# Binder Edits Against a Thermonuclease Family Protein

The target is a thermonuclease family protein from an uncultured *Ruegeria* species, and the binder is a small designed protein.

Target sequence: MKVPYIYRAHVTEIYDADTITVTVDQGFHGSLEELKIRLFGINAPEVRGPERPEGLISRDWLREQILGKDIIMQTFKAGRGKGKYGRWLANIYRSEGDEISLNDEMINLGLAKAADY

Starting binder sequence: QNVFSEIEDSEEYFRAAKRTLNRAAKAGNFNFALSLGYTFLLNYRWASPQEKSKMEKIVERLKKEGYEYYERRRREHQ

Structure prediction before any mutation:
């Protein structure tokens, strides 16, 4: 059965509550690749300018939840050509089998807003 | 690792924490609101004694409001 675009990843940076950096073990090459991830479907308050205080609350919550930990991410594009440091869109989860993404949890908690698509 | 190391204005951060707590409590998310309050109290060692005292009072209020909220819901569903 095909399970598209599911990766175990290690969170190395959280810039704000909708932009993070992870490493993914590529297995075949035995090396870690840094990927910049944009969290799908949400907009967090900006960490610069007048929204900064709320942006920091959301960022710091997310840092407390996942910084330096392993997560599950579900992307919308295959990771081929991973020599690039472009941004990937993803839903992220604390662990396998979780039904609610951290993306959606942040909306439900008021830490981010749903984004338009 | 101190996930809060980049905070340069503790008063603005405290006020944002309060706004977030109050928004969560208004939505009925008392567990989340309490977790934010406890996180502030345990991890923001640079906060002033006044900010800590205010947050302690907020946490105690949220405990009472949370119990009252869940009690009302239980009665409406029973």
């Amino acid at each position: 059965m095909k399970v598209p675009y599911i990766y175990r990843a290690h969170v190395t940076e959280i810039y704000d509550a909708d932009t993070i950096t992870v490493t993914v073990d590529q297995g075949f090459h035995g090396s870690l690749e840094e990927l910049k991830i944009r969290l799908f479907g949400i907009n967090a308050p900006e960490v610069r300018g007048p929204e900064r205080p709320e942006g920091l609350i959301s960022r710091d919550w997310l840092r407390e939840q996942i910084l330096g930990k392993d997560i599950i991410m579900q992307t919308f594009k295959a990771g081929r050509g991973k020599g690039k440091y472009g941004r990937w869109l993803a839903n992220i989860y604390r662990s396998e089998g979780d039904e609610i993404s951290l993306n959606d949890e942040m909306i439900n908690l008021g830490l981010a807003k749903a984004a338009d698509y | 690792q101190n996930v809060f190391s980049e905070i340069e204005d503790s008063e603005e951060y405290f006020r944002a924490a309060k706004r977030t707590l109050n928004r969560a409590a208004k939505a009925g998310n008392f567990n989340f609101a309490l977790s934010l309050g406890y996180t502030f109290l345990l991890n923001y060692r640079w906060a002033s004694p006044q900010e800590k005292s205010k947050m302690e009072k907020i946490v105690e209020r949220l405990k009472k409001e949370g119990y009252e909220y869940y009690e009302r819901r239980r009665r409406e569903h029973q």

Structures and outcomes here are all computed; nobody has measured how tightly any of these designs binds.

## 1. The first loop and Ala16

What happens when Q1E, F4L and E6Q change the binder's N-terminal loop while A16L enlarges a side chain on helix 1?

The variant is inferior by the score, so the parent sequence stays as it is. In the parent, Glu6 forms salt bridges with target Arg59 and Arg63, Phe4 packs against Asp60, and Ala16 rests on Pro53 and Glu54. Gln1 only grazes Leu67. The model gives no dependable placement for the edited side chains. A likely contributor is E6Q, since glutamine has no charge to offer two arginines, but the edits are not separated.

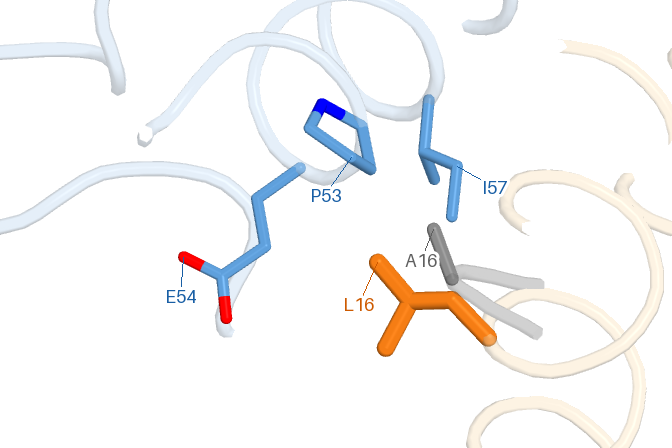
Close-up of A16L near target residues Pro53, Glu54 and Ile57, with the old side chain in gray, the new one in orange and the target's residues in blue. Throughout, dashed lines are the polar contacts of just the one model drawn; only those that persist from model to model count as bonds in the text.

## 2. Charge and polarity along helix 1

Does the binder gain or lose from Q1P in the loop together with E12A, T20I and A27R on helix 1?

Computed binding goes up by a large margin, and all four edits are carried forward into the parent sequence. The binder shifts on the target. Ala12 now packs on Pro53, where Glu12 had only brushed it. Ile20 lightly touches Ile57, Leu109 and Leu111, whereas Thr20 packed on Ile57 alone. Arg27 grazes Asn108, and Pro1 has no steady contact.

Elsewhere, Ala17 gains packing on Ile57, Leu36 gains packing on Trp61, and Ser35 gains a hydrogen bond to Trp61. Val3 loses its contacts with Arg63, and Phe4 loses Asp60. Nonpolar isoleucine plausibly suits its greasy neighbours better than threonine does, though no single edit can claim the gain.

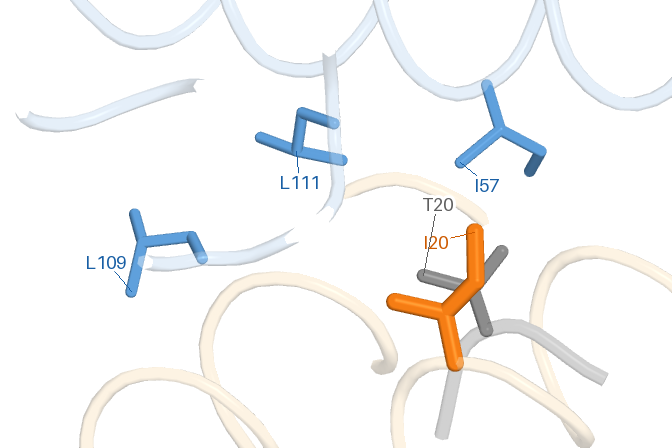
Close-up of T20I with target residues Ile57, Leu109 and Leu111.

## 3. Four contact positions on two helices

How does the new parent respond to A12P, Y13F and R19Q on helix 1, with L36F on helix 2?

The variant is predicted to bind far worse, and the parent sequence is kept. There, Ala12 packs on Pro53, and Tyr13 packs on Leu56 and Ile57 while hydrogen-bonding to Asp60. Arg19 pairs with Glu54 through a salt bridge, and Leu36 lies against Trp61. None of the replacements can be placed reliably. One probable cost is R19Q: glutamine is neutral and cannot maintain the charge pairing with Glu54. The other three edits may matter as much.

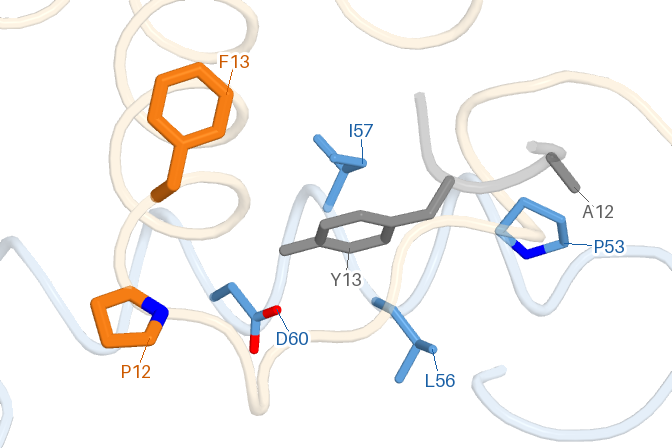
Close-up of Y13F and A12P, laid onto the earlier design's pose, with target residues Pro53, Leu56, Ile57 and Asp60.

## 4. A new acid on helix 1

Can helix 1 accept A16E, A17V and R19K together?

The modelled interface deteriorates badly, and none of these edits is carried forward. In the parent, Ala16 packs on Pro53 and Glu54, Ala17 on Ile57, and Arg19 both packs on Glu54 and forms a salt bridge with it. The model does not settle on a trustworthy arrangement for the new side chains. A16E probably hurts, because it brings a negative charge to a spot beside the target's own negative Glu54. R19K preserves the positive charge, so charge loss at position 19 is not the explanation here.

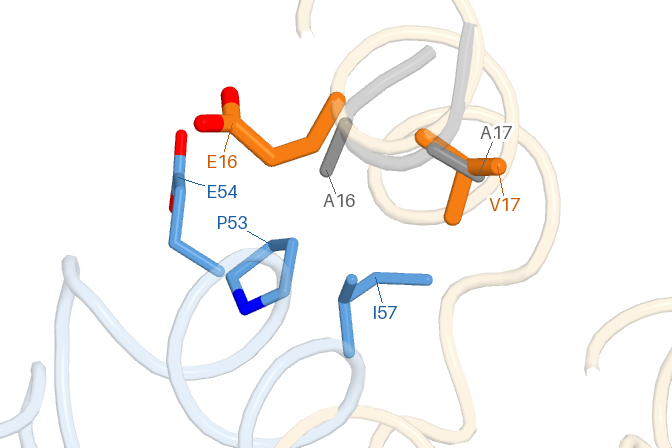
Close-up of A16E and A17V, laid onto the earlier design's pose, with target residues Pro53, Glu54 and Ile57.

## 5. Both helices at once

What follows from A17S and R19V on helix 1 combined with F32M and S35T on helix 2?

By the score this variant is far inferior, and the parent sequence stands. The parent's Phe32 packs on Trp61, Leu109 and Leu111, and nearby Ser35 hydrogen-bonds to Trp61. On helix 1, Ala17 touches Ile57 and Arg19 holds its salt bridge with Glu54. The edited contacts cannot be read with confidence. Valine is uncharged, so R19V gives up the ionic partner of Glu54, a reasonable but unisolated source of the loss.

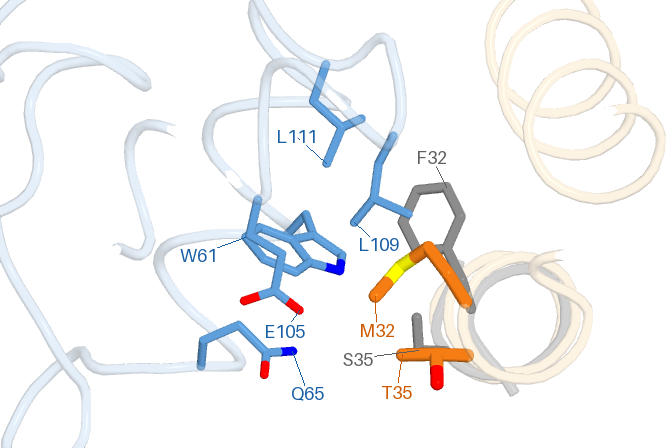
Close-up of F32M and S35T with target residues Trp61, Gln65, Glu105, Leu109 and Leu111.

## 6. Nonpolar for nonpolar

If every replacement stays nonpolar, as in A16V on helix 1 and F32V and L36M on helix 2, does the interface hold?

Computed binding goes down sharply, so the parent sequence remains in place. Before the edits, Ala16 packs on Pro53 and Glu54, Phe32 covers Trp61, Leu109 and Leu111, and Leu36 also rests on Trp61. Afterwards no pose is reliable enough to list contacts. Valine is much smaller than phenylalanine and has no ring, so F32V probably leaves the Trp61 and leucine surface poorly filled. Being greasy is apparently not enough, although the three edits act together.

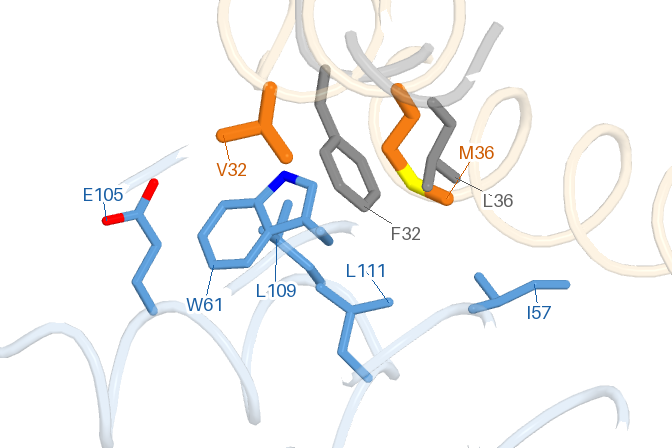
Close-up of F32V and L36M with target residues Ile57, Trp61, Glu105, Leu109 and Leu111.

## 7. Moving the aromatic rings

Suppose A12F adds a ring on helix 1, while on helix 2 F32M removes one and L36F adds another. Is the exchange tolerated?

It is predicted to bind much worse, and the parent sequence is unchanged. Ala12 packs on Pro53 in the parent, Phe32 on Trp61, Leu109 and Leu111, and Leu36 on Trp61. The variant has no well-defined set of contacts to compare. Phenylalanine is far bulkier than alanine, so A12F may crowd the close approach to Pro53. With position 32 also altered, that remains only one possibility.

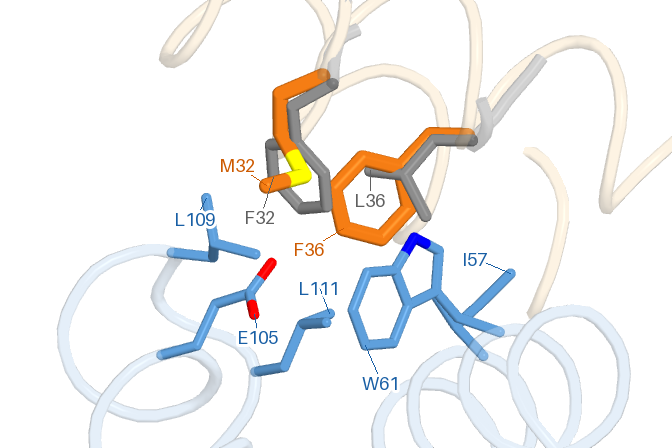
Close-up of F32M and L36F, laid onto the earlier design's pose, with target residues Ile57, Trp61, Glu105, Leu109 and Leu111.

## 8. Glutamines on helix 1

What do Y13Q and R19Q on helix 1 do alongside L36I and L42F on helix 2?

The modelled interface deteriorates greatly, and the parent sequence carries on. Its Tyr13 packs on Leu56 and Ile57 and hydrogen-bonds to Asp60; Arg19 forms a salt bridge with Glu54; Leu36 packs on Trp61. Leu42 makes only slight contact with Glu64. The edited residues have no firm modelled positions. Y13Q replaces an aromatic ring with a polar chain, which likely suits nonpolar Leu56 and Ile57 less well. Its share of the loss cannot be separated from that of R19Q or the helix 2 edits.

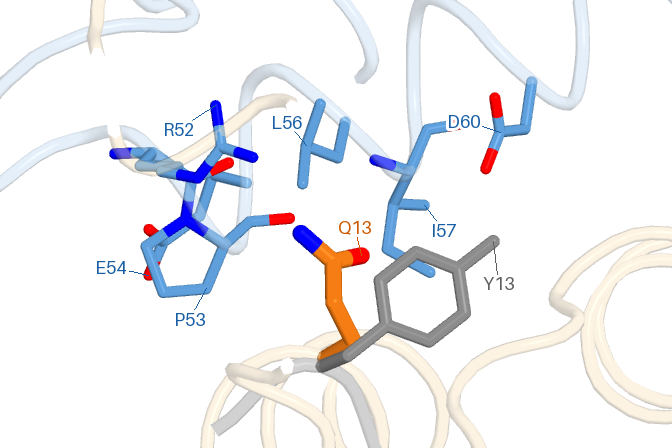
Close-up of Y13Q, laid onto the earlier design's pose, with target residues Arg52, Pro53, Glu54, Leu56, Ile57 and Asp60.

## 9. The far end of helix 2

Do A17V on helix 1, T39M and N43E on helix 2, and W46K in the following loop make a better partner?

The variant is far inferior by the score, and its edits are dropped. This time the contacts can be compared. Val17 still packs on Ile57, as Ala17 did. Met39 keeps Asp60 but loses Trp61, while residue 43 loses its packing on Asp60. Residue 46 has no steady contact before or after.

The pose shifts: Ile20 gains Ile57 and Arg23 gains a hydrogen bond to the backbone of Gly110, but Ala12 leaves Pro53, and Tyr13 loses Leu56 and its hydrogen bond to Asp60. N43E sets a negative charge near negative Asp60, and repulsion may explain that lost contact.

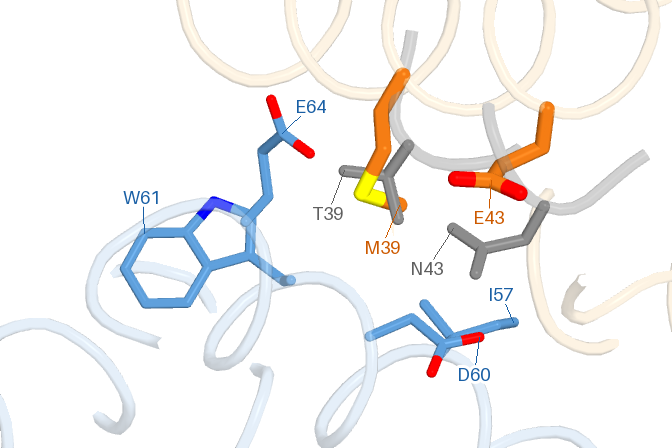
Close-up of T39M and N43E with target residues Ile57, Asp60, Trp61 and Glu64.

## 10. Leucine on helix 1, three edits on helix 2

How does the parent fare with A16L on helix 1 and S35T, L36M and T39V on helix 2?

Computed binding falls a long way, leaving the parent sequence as the reference. In it, Ala16 packs on Pro53 and Glu54, Ser35 hydrogen-bonds to Trp61, Leu36 packs on Trp61, and Thr39 packs on Asp60 and Trp61. The variant's contacts are too uncertain to interpret. Leucine is considerably larger than alanine, so A16L may be too bulky beside Pro53 and Glu54. The helix 2 edits could equally be responsible.

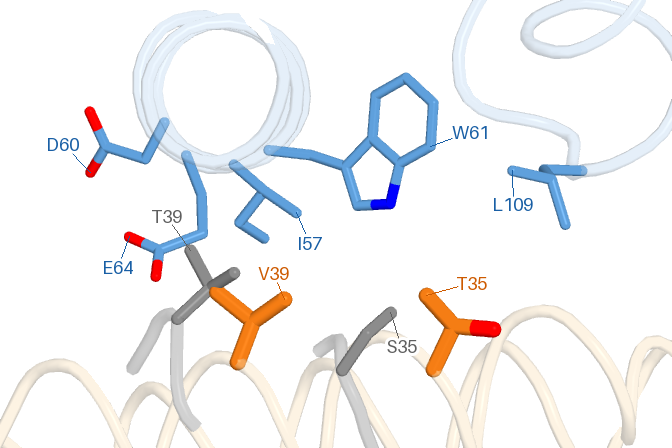
Close-up of T39V and S35T with target residues Ile57, Asp60, Trp61, Glu64 and Leu109.

## 11. Two rings replaced

Can the binder do without two aromatic side chains, with Y13L and A16Q on helix 1 and F32I on helix 2?

It is predicted to bind far worse, so the parent sequence keeps both rings. Tyr13 there contacts Leu56 and Ile57 and hydrogen-bonds to Asp60, Ala16 packs on Pro53 and Glu54, and Phe32 packs on Trp61, Leu109 and Leu111. No credible placement emerges for the replacements. Leucine has no polar group, so Y13L necessarily gives up the tyrosine's hydrogen bond to Asp60. How much that matters beside F32I and A16Q is unresolved.

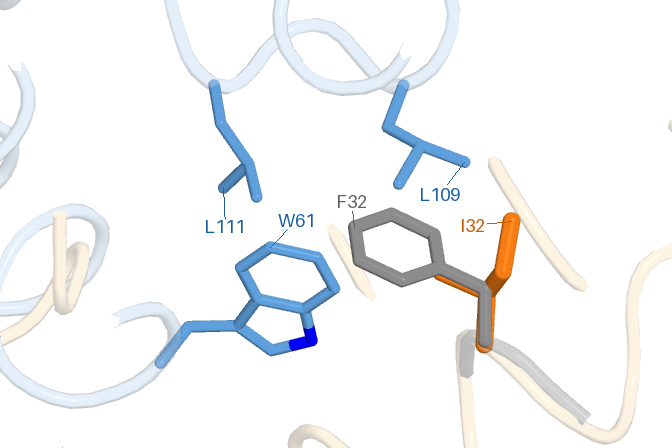
Close-up of F32I, laid onto the earlier design's pose, with target residues Trp61, Leu109 and Leu111.

## 12. Three modest substitutions

Are A17S and I20L on helix 1, with F32M on helix 2, mild enough to be accepted?

They are not: the modelled interface deteriorates strongly, and the parent sequence is retained. Ala17 packs on Ile57 in that parent, Ile20 lightly touches Ile57, Leu109 and Leu111, and Phe32 packs on Trp61 and the same two leucines. The new side chains lack a dependable pose. Methionine is nonpolar but not aromatic, so F32M may lose a favourable ring contact with Trp61. The other two edits keep that from being certain.

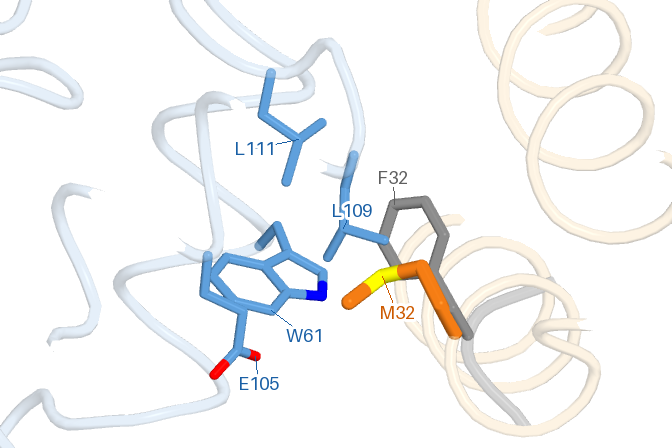
Close-up of F32M with target residues Trp61, Glu105, Leu109 and Leu111.

## 13. A tyrosine shifted along helix 1

If Y13I removes a tyrosine and A16Y supplies one on the same helix, with F32I on helix 2 and W46Q in a loop, does the binder benefit?

The variant is inferior by a large margin, and the parent sequence holds. Ile13 packs on Pro53 and Ile57 but loses Leu56 and the hydrogen bond to Asp60. Tyr16 contacts Glu54 and Ile57 and hydrogen-bonds to the backbone of Gly110. Ile32 retains only Leu109, giving up Trp61 and Leu111. Residue 46 stays without steady contact.

Arg27 gains a hydrogen bond to the backbone of Asn108, and Tyr44 gains one to that of Leu56 plus packing on Ile57. Arg19 loses its salt bridge with Glu54. Isoleucine's smaller size plausibly accounts for the reduced coverage at position 32.

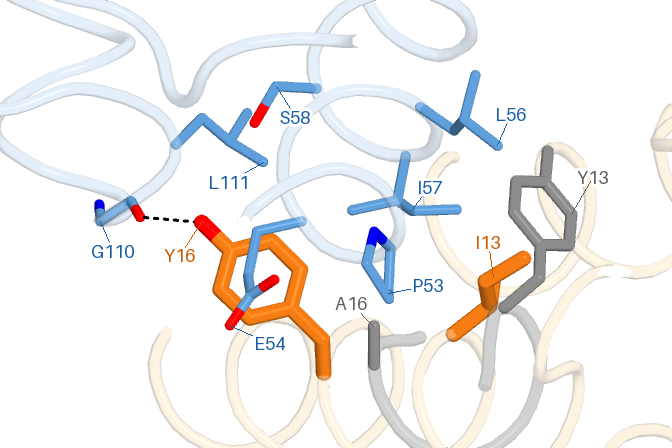
Close-up of A16Y and Y13I with target residues Pro53, Glu54, Leu56, Ile57, Ser58, Gly110 and Leu111.

## 14. Larger side chains around Trp61

What if A12I on helix 1 and S35F and T39M on helix 2 all add nonpolar bulk?

Computed binding drops steeply, and the parent sequence is left untouched. Ile12 still packs on Pro53. Phe35 swaps the hydrogen bond to Trp61 for packing on Trp61 and Glu64, and Met39 keeps Asp60 and Trp61 while adding Ile57. Ile20 also gains Ile57, but Ala17 loses it and Leu36 loses Trp61. These contacts do not explain so large a fall.

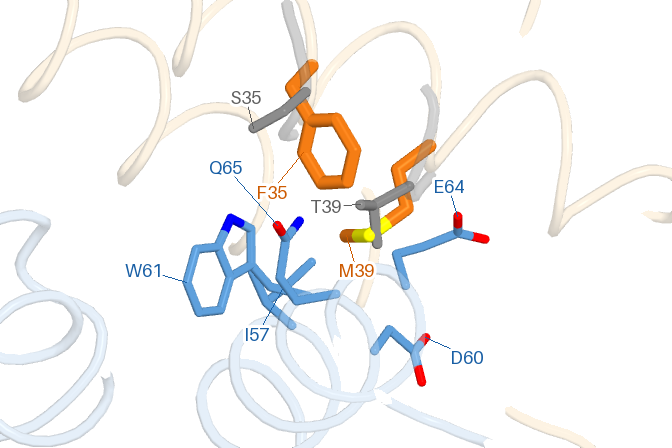
Close-up of T39M and S35F with target residues Ile57, Asp60, Trp61, Glu64 and Gln65.

## 15. Small trims in three places

Does the parent improve with I7V in the first loop, Y13F on helix 1 and S53A on helix 3?

Yes, the variant is superior by the score, by a plain margin, and all three edits join the parent sequence. Val7 packs on Pro53, where Ile7 had no steady contact. Phe13 keeps Ile57 but loses Leu56 and the hydrogen bond to Asp60. Residue 53 stays away from the target throughout.

The pose shifts, and Val3 gains packing on Leu56 and Ile57 plus a hydrogen bond from its own backbone to Asp60. Ala12 and Ala17 lose packing, and Ser35 loses its bond to Trp61. The new loop contacts may outweigh these losses; phenylalanine at least keeps the aromatic ring at position 13.

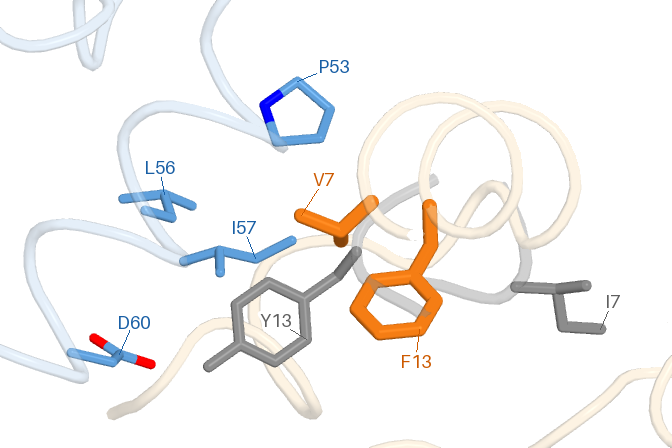
Close-up of Y13F and I7V with target residues Pro53, Leu56, Ile57 and Asp60.

## 16. Two arginines on helix 1

How does the updated parent take A12G, R19I, I20V and R23Q, all on helix 1?

It is predicted to bind far worse, so these edits are set aside. In the updated parent, Arg19 and Arg23 both form salt bridges with Glu54, and Arg23 also hydrogen-bonds to the backbone of Gly110. Ile20 packs on Glu54 and Ile57, while Ala12 barely meets Pro53. The variant's own contacts are not reliably modelled. Isoleucine and glutamine are both uncharged, so Glu54 loses two positive partners together, a likely but unisolated cause.

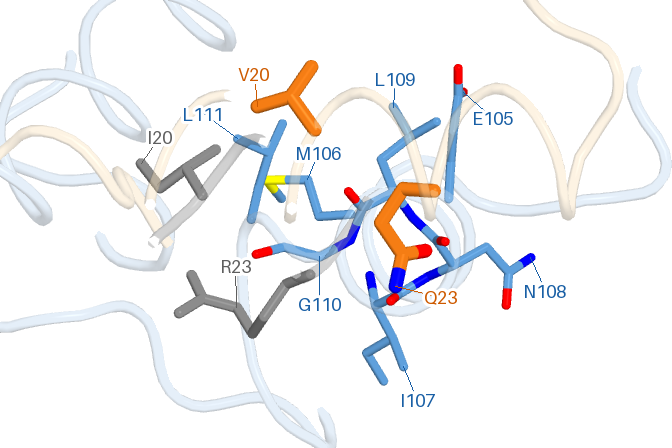
Close-up of I20V and R23Q, laid onto the earlier design's pose, with target residues Glu105, Met106, Ile107, Asn108, Leu109, Gly110 and Leu111.

## 17. The end of helix 1

Can A17G, R23Y and R27N reshape helix 1 to advantage?

The modelled interface deteriorates severely, and the parent sequence is kept. Tyr23 packs on Leu109 and Gly110 but loses the salt bridge with Glu54 and the hydrogen bond to Gly110's backbone. Asn27 has no steady contact, whereas Arg27 hydrogen-bonds to the backbone of Ile107 and packs on Asn108 and Gly110. Gly17 grazes Ile57, much as Ala17 did.

Glu8 gains a salt bridge with Arg52, while Val3 loses Ile57 and its backbone bond to Asp60, and Glu6 loses Leu56. Tyrosine carries no positive charge to pair with Glu54, which probably contributes.

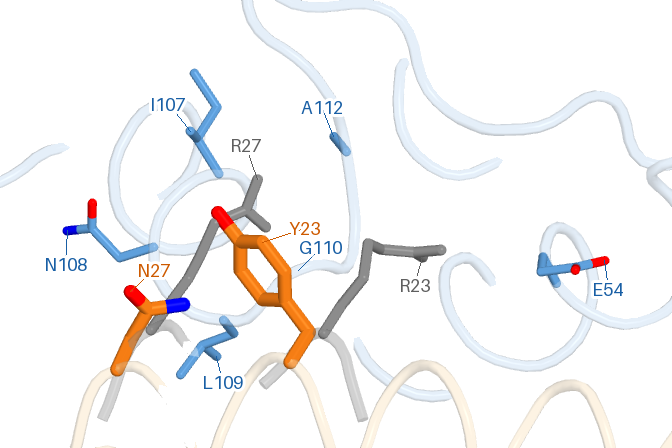
Close-up of R23Y and R27N with target residues Glu54, Ile107, Asn108, Leu109, Gly110 and Ala112.

## The overall best design

The best design is the parent sequence formed by Q1P, E12A, T20I and A27R, then I7V, Y13F and S53A. It is predicted to bind far better than the starting design.

Final binder sequence: PNVFSEVEDSEAFFRAAKRILNRAAKRGNFNFALSLGYTFLLNYRWASPQEKAKMEKIVERLKKEGYEYYERRRREHQ

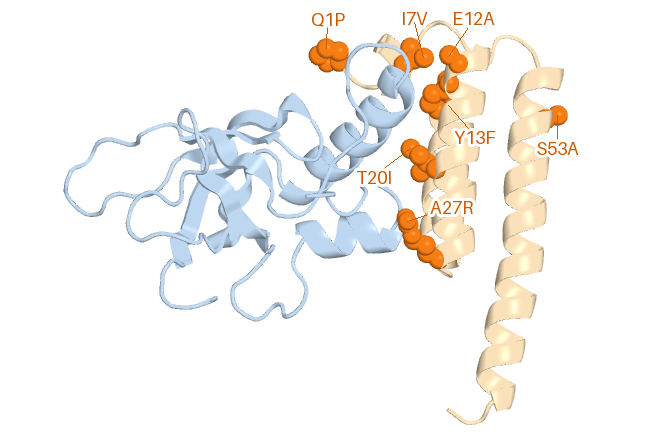
The whole final complex, with the target in pale blue, the binder in pale orange and the side chains that differ from the start as orange spheres.

## What this target wants from a binder

The predictions favor positive charge on helix 1 facing target Glu54. Arg19 and Arg23 fill that role, and every variant that replaces either scores lower. R19K does too, so charge alone may not suffice at position 19. Arg27 adds contacts near Asn108 and Gly110. In the first loop, Glu6 suits the target's arginines, and Val3 and Val7 contribute nonpolar contacts.

Phe32 is the favored side chain against Trp61, Leu109 and Leu111: methionine, valine and isoleucine all appear only in weaker variants. At position 13 an aromatic residue seems best, with phenylalanine in the final design, although Y13F also occurs in one weaker combination. Ile20 packs on Glu54 and Ile57, and Leu36 is better left alone.

Small alanines are favored at positions 12, 16 and 17, near Pro53, Glu54 and Ile57. Bulk there is best avoided, as is an acid at position 16. New acids near Asp60 also look unwise. Because edits always arrive in groups, these are preferences to test singly, not proven rules for each position.